User: How can an antibody grip a strand surface that mixes positive, negative and oily side chains? The target is a ribosomal subunit interface protein from Flavobacteriales.

Target: MNISINAIHFRASSRLISFVKHRVASLKKYNSHMDSVKIFLRLENNHLKKNKISEIHVRLPGKNLIVRKRSETFEKSTSLAKSVLVKILAKSKQKLKSLKKD

Starting Fv: VH: QVQLVESGGGLVKPGGSLRLSCAASGFTFSSYSMTWIRQAPGQGLEWVSYISYDGSTIYYADSVKGRFTISRDNAKNSLFLQMNSLRVEDTAVYYCARIISPFIFDVWGQGTTVTVSS VL: DIQMTQSPSSLSASVGDRVTITCRASQSILDLLNWYQQKPGKAPKLLIYAADFLQSGVPSRFSGSGSGTDFTLTISSLQPEDFATYYCQQYYGRGRATFGQGTRLEIK

Predicted structure:
């Protein structure tokens, strides 16, 4: 699974990059067919406290999932976006488990 | 289905005004930033303007600053472009598009034609 | 502004051919590049974003590659419906999108 992190118009610290990479890497346990994940980290120029955007794109066979979250930090935004993706992917995994029992 | 439909194009003399509309359906309009892109006859694509999902951030291309105003009405799922002081070089097909990343334009309308001539 | 240069400006190819179109940025844009298809009289359609992510509903014969300044769109086996003009577009430039001038693909 390829993970790409794009910090748009700012320099992301190695700590931030490592955090985002580790948070997103765990998504693969919810779908073995996930081949690529791209994360876009950007700031909105609107003077709000919550201006740190993390947008996560997940490539699956035949479709892409896209989740975008905003908060006061990139770490929180990434965690919120991951939580949504986990719910979507876990629903698919649970359906597969039910089919296998029968 | 996700759909964008532009309207309001037409023929106008230089110095005139037009207001373009873009009606959105099939998605939560208020969750997406929007853009206008234009294409002059026989030419490539030119970005015109951007508006964030809540209307708080707006950008214009230098060629239209001070003459064009982008706006949105999230209650009516509508995007607008007010075009004033029109010039011959503003002649183009105008597209509205949905943004799923800072400038990934994943859904486009069919376009509306603006012709500026004497 | 970041300038995007496409090559070739036009080409002719036969059904079944492998076609390659290139896009060069005037400076590094990471992988922040999209590809669009436009048929005559129609709106552009997103094919590929972030250099190599295929948009939902786009046939698998389309693929993208590249990073930095040099990017490629490939059609592995050209079909009659692929007759169109193709545009690359960057988003590394702050608050501005820039398109390439387009590549017109004609079928022999």
């Amino acid at each position: 699974m390829n993970i790409s992190i794009n910090a748009i118009h700012f320099r992301a610290s190695s700590r931030l990059i490592s955090f985002v990479k580790h948070r997103v890497a765990s998504l693969k346990k919810y779908n073995s067919h996930m081949d690529s994940v791209k994360i876009f980290l950007r700031l909105e120029n609107n003077h709000l406290k919550k201006n740190k955007i993390s947008e996560i794109h997940v490539r699956l066979p035949g479709k892409n999932l896209i989740v975008r979250k905003r908060s006061e930090t990139f770490e929180k935004s990434t965690s919120l976006a991951k939580s949504v993706l986990v719910k979507i992917l876990a629903k698919s995994k649970q359906k597969l488990k039910s089919l296998k029992k029968d | 289905q996700v759909q964008l439909v532009e309207s309001g194009g037409g023929l106008v003399k230089p110095g005139g005004s037009l207001r373009l509309s873009c009606a959105a359906s099939g998605f939560t309009f208020s969750s997406y930033s929007m853009t206008w892109i234009r294409q002059a006859p026989g030419q490539g694509l030119e970005w015109v303007s951007y508006i964030s999902y809540d209307g708080s951030t707006i950008y214009y291309a230098d060629s239209v600053k001070g003459r064009f105003t982008i706006s949105r009405d999230n209650a009516k799922n509508s995007l607008f472009l007010q075009m004033n002081s029109l010039r011959v070089e503003d002649t183009a097909v105008y597209y509205c598009a949905r943004i799923i990343s800072p400038f990934i334009f994943d859904v486009w309308g069919q376009g509306t034609t603006v012709t500026v001539s004497s | 502004d970041i300038q995007m240069t496409q090559s070739p400006s036009s080409l002719s190819a036969s059904v079944g051919d492998r076609v390659t179109i290139t896009c060069r940025a005037s400076q590094s844009i990471l992988d922040l590049l999209n590809w669009y298809q436009q048929k005559p009289g129609k709106a552009p359609k997103l094919l590929i974003y972030a250099a190599d992510f295929l948009q939902s509903g786009v046939p698998s014969r389309f693929s993208g590659s590249g990073s930095g300044t040099d990017f490629t769109l490939t059609i592995s086996s050209l079909q009659p419906e692929d007759f169109a003009t193709y545009y690359c577009q960057q988003y590394y430039g702050r608050g501005r999108a820039t398109f390439g001038q387009g590549t017109r693909l004609e079928i022999k």

Reply: It must pair charges while covering the hydrophobic patches between them. Every structure and outcome here is computed, not measured. H: and L: mark the antibody's heavy and light chains, each numbered sequentially; target residues have no prefix. The parent is the best design so far.

User: The first step is H:Ile100Thr + H:Ser101Gly + L:Tyr91Asn + L:Arg94Gln. What happens?

Reply: In CDR-H3, H:Ile100 rests on Ile66 and H:Ser101 hydrogen-bonds to Glu55; in CDR-L3, L:Tyr91 has no steady partner and L:Arg94 touches His9. The set is predicted to be neutral, so the parent stays. Both new heavy-chain residues bond to Glu55, perhaps offsetting the lost packing.

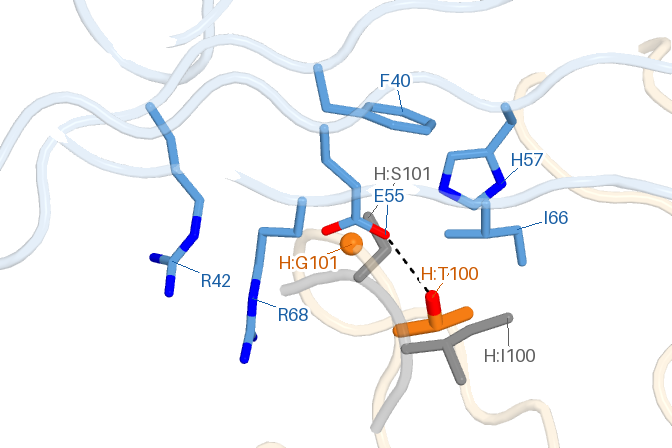
H:Ile100Thr + H:Ser101Gly near Glu55 and Ile66, with old side chains gray, new ones orange and target residues blue. Only one of the repeated predictions is pictured each time, with dashes for its possible hydrogen bonds; the description keeps to bonds found in a majority of the models.

User: And H:Ser31Tyr + L:Leu32Val + L:Tyr49Phe + L:Asp52Gln?

Reply: H:Ser31 bonds to Arg68 through backbone, L:Leu32 covers Asn6, Ile8 and Phe40, L:Tyr49 bonds to His57 and Asn64, and L:Asp52 pairs with Lys38. The variant ranks worse, with no reliable pose. Losing a hydroxyl and a negative charge may contribute.

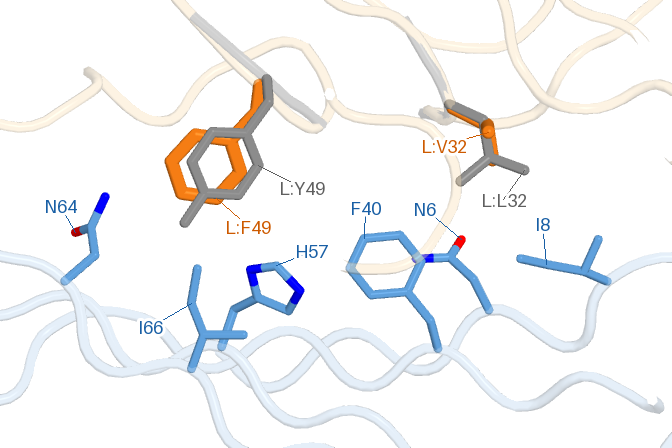
L:Leu32Val + L:Tyr49Phe, laid onto the parent's pose near Ile8, Phe40 and His57.

User: What about H:Pro102Arg + L:Tyr92Met?

Reply: The proline lies against Ile8, and the tyrosine makes a backbone hydrogen bond with His9. This is a far poorer predicted binder. Its placement is uncertain, so contacts cannot explain why.

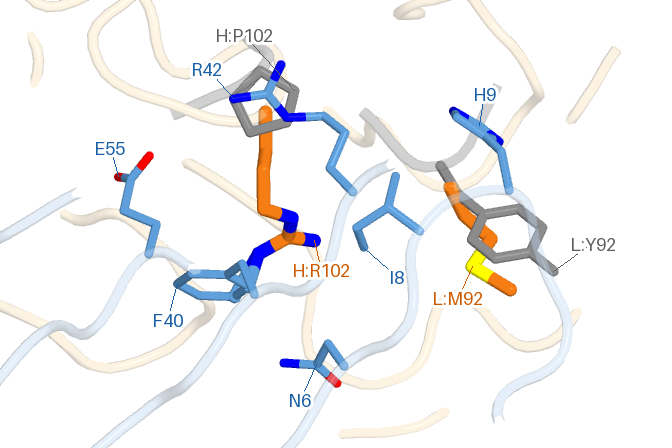
H:Pro102Arg + L:Tyr92Met near Ile8, His9 and Arg42.

User: How does H:Ser31Asn + H:Pro102Thr fare?

Reply: These replace the residues meeting Arg68 and Ile8. The pair is inferior by the score, and no dependable pose emerges to implicate either mutation.

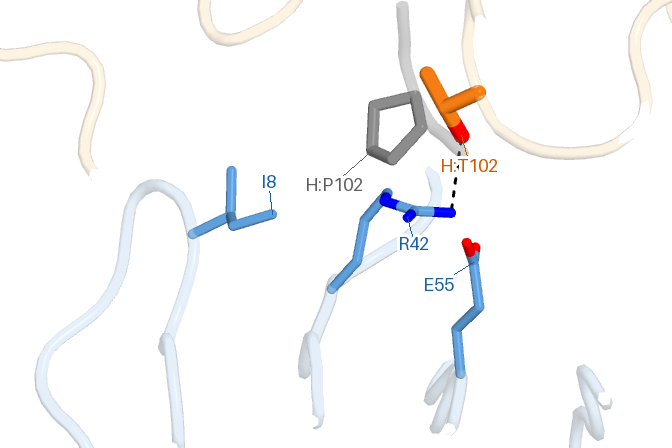
H:Pro102Thr near Ile8, Arg42 and Glu55.

User: Next is L:Leu32Phe + L:Tyr91Asn.

Reply: The leucine sits over Asn6, Ile8 and Phe40, while the tyrosine lacks a steady contact. The change is predicted to be strongly deleterious, and the docking is unreliable. Since L:Tyr91Asn also appears in the neutral set, crowding by phenylalanine is the likelier cause.

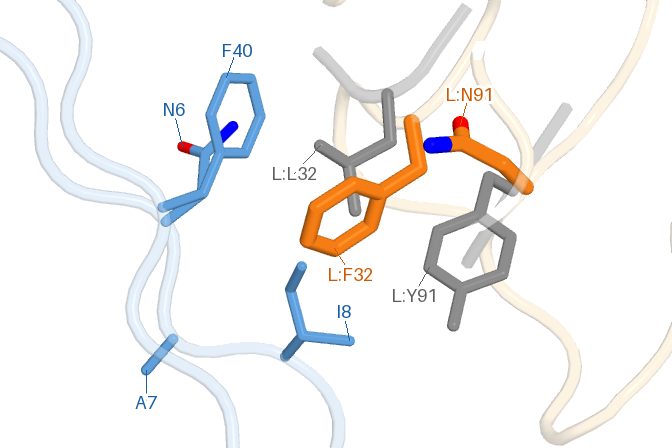
L:Leu32Phe + L:Tyr91Asn near Asn6, Ile8 and Phe40.

User: What does L:Asp31Glu + L:Leu54Lys do?

Reply: L:Asp31, in CDR-L1, bonds to Asn6 and pairs with Lys38; L:Leu54 has a backbone hydrogen bond with Asn64. The variant ranks far better and becomes the parent. Glutamate keeps both partners and adds Ser4, plausibly through its longer reach, while lysine retains the backbone bond. L:Ser56 also gains Gly62, and heavy-chain contacts with Arg68 and Arg70 lapse, so the credit is hard to assign.

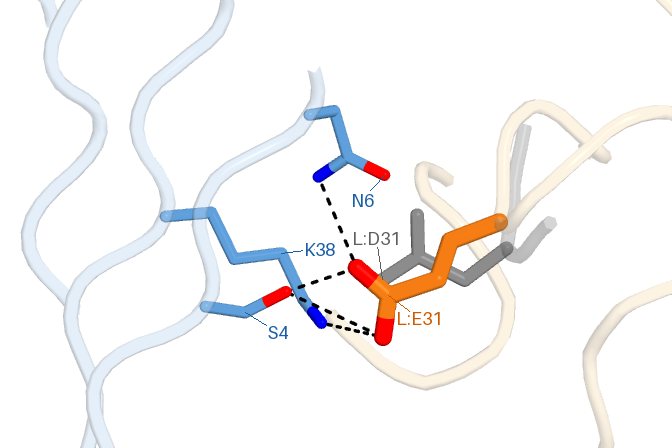
L:Asp31Glu with Ser4, Asn6 and Lys38.

User: Then H:Tyr53Arg + H:Ile100Thr + L:Phe53Ile + L:Tyr92Phe?

Reply: H:Tyr53 now has no steady partner, H:Ile100 touches Ile66, L:Phe53 spans Ser36, Val37, Lys38, His57 and Arg59, and L:Tyr92 engages His9. The result is far inferior by the score. The pose shifts: isoleucine covers only Lys38, threonine leaves Ile66, and phenylalanine merely grazes His9. Arginine pairs with Glu44 but sits near Arg70, probably poor compensation for so much lost packing.

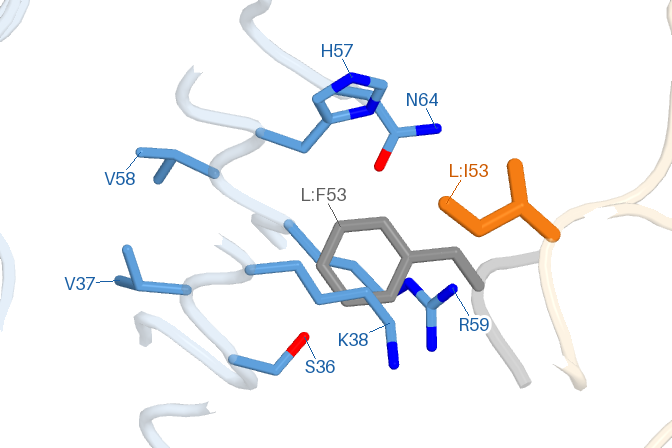
L:Phe53Ile near Ser36, Lys38, His57 and Arg59.

User: What about L:Leu32Ala + L:Tyr91Arg?

Reply: The leucine contacts Ile8 and Phe40, and the tyrosine only brushes Phe40. This is a better predicted binder and is carried forward. L:Arg91 forms a salt bridge with Glu55 and a backbone hydrogen bond with Arg42, despite their like charges. Alanine gives up most of its packing, but may let CDR-L1 settle closer, as L:Leu30 and L:Glu31 gain contacts with Asn6.

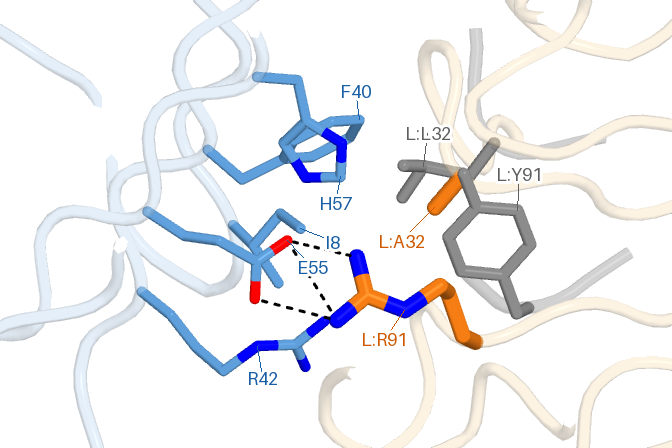
L:Tyr91Arg + L:Leu32Ala near Phe40, Arg42 and Glu55.

User: And H:Thr57Ile + H:Ile100Leu + H:Pro102Arg + L:Ala51Gln?

Reply: H:Thr57 has no steady contact, H:Ile100 meets Ile66, H:Pro102 now leans on Arg68, and L:Ala51 skims Lys38. Together the mutations are predicted to be beneficial, giving a new parent. H:Arg102 pairs with Glu44 while lying against Arg42, L:Gln51 bonds to Lys38, and H:Leu100 keeps Ile66. The new polar links probably help. H:Pro102Arg fared badly alongside L:Tyr92Met, so its context seems to matter.

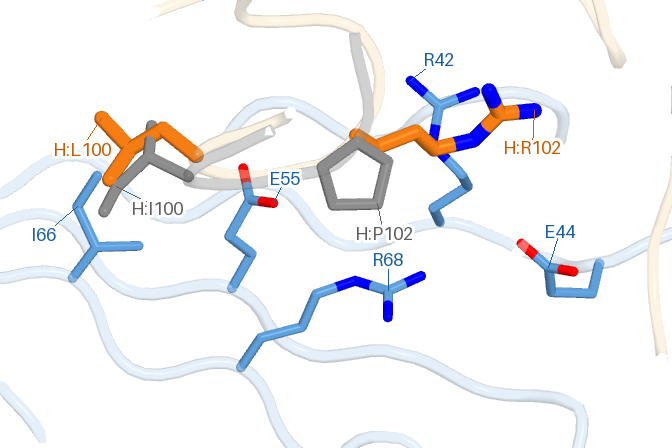
H:Pro102Arg + H:Ile100Leu near Arg42, Glu44 and Ile66.

User: How about H:Arg102Tyr + H:Ile104Lys?

Reply: The arginine engages Glu44 and Arg42, and the isoleucine hardly reaches His57. The pair ranks far worse. Tyrosine contacts Ile8, Arg42 and Glu55, and lysine takes over Ile66 from H:Leu100. The salt bridges to Glu44 and, from L:Arg91, to Glu55 both vanish, suggesting that new packing cannot replace them.

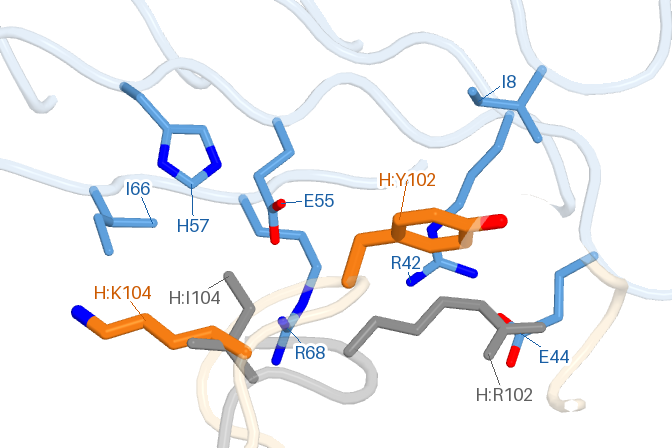
H:Arg102Tyr + H:Ile104Lys near Glu44, Glu55 and Ile66.

User: What follows from L:Arg91His + L:Arg94Tyr?

Reply: L:Arg91 holds Glu55 and Arg42; L:Arg94 touches His9 and Asn45 and bonds to the Leu43 backbone. The variant is a much poorer predicted binder. Histidine, shorter and mostly uncharged, finds no steady partner, while tyrosine keeps the packing without the hydrogen bond. Those polar losses are the likely cost.

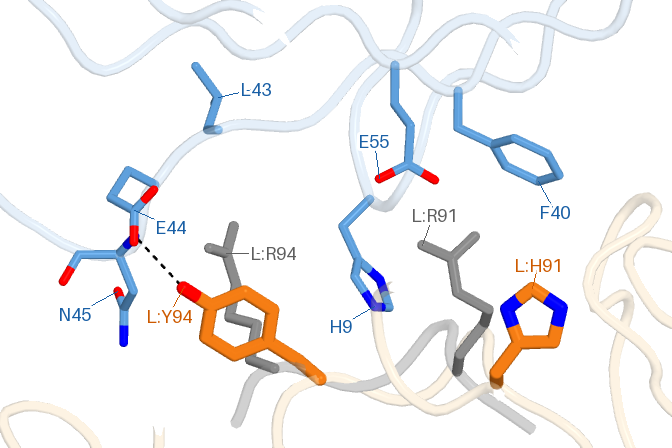
L:Arg94Tyr + L:Arg91His near His9, Leu43 and Glu55.

User: Consider L:Asp52Tyr + L:Phe53Leu + L:Arg91Tyr + L:Gly93Tyr.

Reply: L:Asp52 pairs with Lys38 and Arg59, L:Phe53 covers the surrounding strands, L:Arg91 pairs with Glu55, and L:Gly93 grazes His9 and Arg42. The combination is predicted to be highly deleterious. No trustworthy pose remains, though removing charged partners from both loops could account for it.

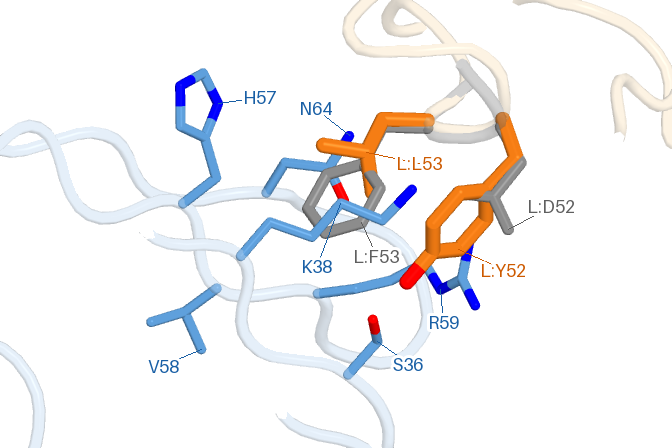
L:Phe53Leu + L:Asp52Tyr, overlaid on the parent's pose near Lys38, His57 and Arg59.

User: And H:Leu100Ile + L:Tyr92Glu?

Reply: The leucine rests on Ile66; the tyrosine covers Ile8 and His9, with backbone hydrogen bonds to His9 and Arg42. By the score, this variant is inferior. Isoleucine keeps Ile66, and glutamate pairs with Arg42 but leaves His9. L:Arg91 and L:Arg94 also lose hydrogen bonds, so the ring may help seat the whole loop.

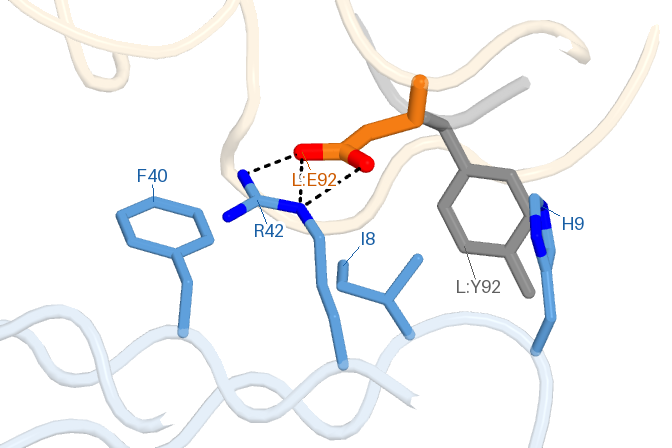
L:Tyr92Glu near Ile8, His9 and Arg42.

User: What about H:Ile57Val + H:Ser101Trp?

Reply: H:Ile57 has no steady partner, while H:Ser101 bonds to Glu55. The pair ranks worse. Valine likewise stays clear of the target, and tryptophan lies on Ile66 and Arg68 without the Glu55 bond, which suggests that a small polar residue suits this spot better.

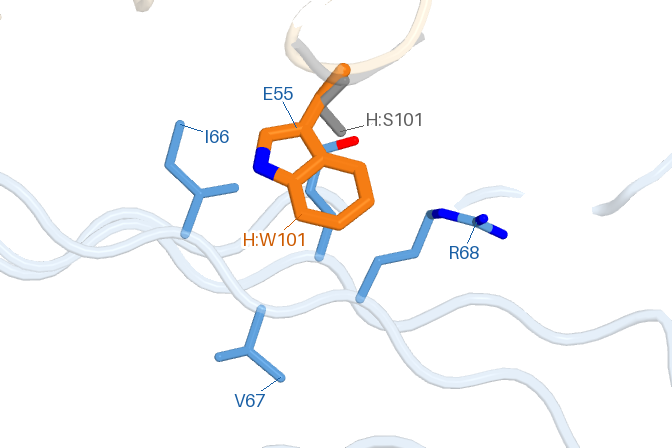
H:Ser101Trp near Glu55, Ile66 and Arg68.

User: How does H:Ile57Val + L:Tyr49Phe + L:Asp52Tyr + L:Tyr92Arg do?

Reply: H:Ile57 makes no steady contact, but framework L:Tyr49 covers His57 and Ile66 and bonds to Asn64, L:Asp52 pairs with Lys38 and Arg59, and L:Tyr92 engages Ile8, His9 and Arg42. This is a far poorer predicted binder, with no credible pose. Trading away a negative charge and adding a positive one near basic residues may be responsible.

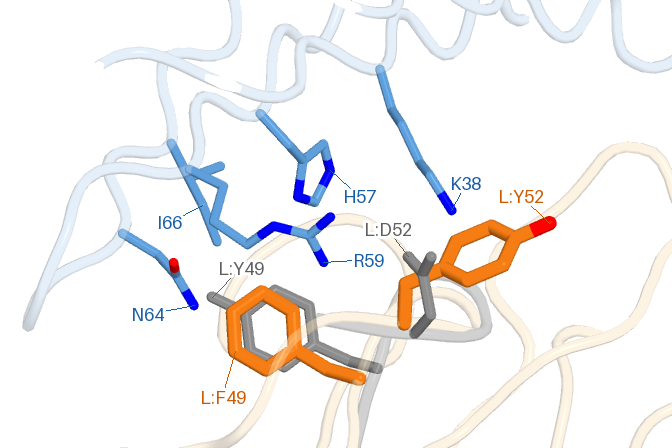
L:Asp52Tyr + L:Tyr49Phe, placed on the parent's pose near Lys38, Arg59 and Asn64.

User: Which design is best overall?

Reply: The parent from step nine, which ranks far better than the start and has a confidently predicted interface. It carries H:Thr57Ile + H:Ile100Leu + H:Pro102Arg + L:Asp31Glu + L:Leu32Ala + L:Ala51Gln + L:Leu54Lys + L:Tyr91Arg.

Final Fv: VH: QVQLVESGGGLVKPGGSLRLSCAASGFTFSSYSMTWIRQAPGQGLEWVSYISYDGSIIYYADSVKGRFTISRDNAKNSLFLQMNSLRVEDTAVYYCARILSRFIFDVWGQGTTVTVSS VL: DIQMTQSPSSLSASVGDRVTITCRASQSILEALNWYQQKPGKAPKLLIYAQDFKQSGVPSRFSGSGSGTDFTLTISSLQPEDFATYYCQQRYGRGRATFGQGTRLEIK

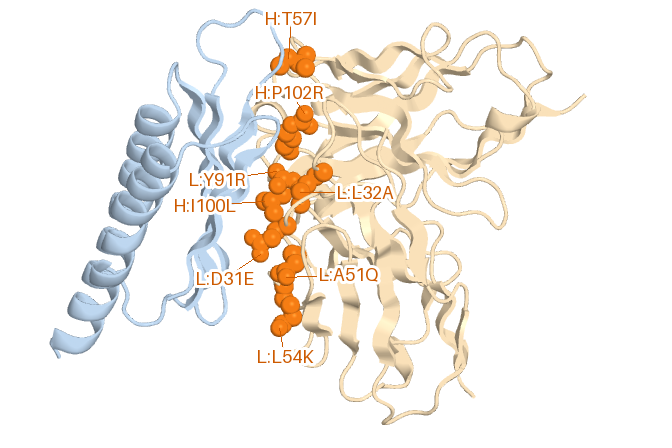
The final complex, with the target pale blue, the binder pale orange and side chains that differ from the start as orange spheres.

User: So what does this target want?

Reply: The predictions favor charges matched to each patch, mostly from the light chain. Lys38 and Arg59 suit the acids L:Glu31 and L:Asp52, with L:Gln51 adding a hydrogen bond. Glu55 and Glu44 suit the long cations L:Arg91 and H:Arg102, even beside Arg42, with a small residue at H:101.

Around these, they favor aromatics: L:Tyr49 at His57 and Asn64, L:Phe53 across the strands, and L:Tyr92 over Ile8 and His9. An aliphatic side chain at H:100 covers Ile66, and L:Arg94 reaches the Leu43 backbone.

They disfavor large rings at L:32 or H:101, replacing the light chain's contacting aromatics, and exchanging salt bridges for bulk. Because every step combines mutations, each single-position preference remains an inference.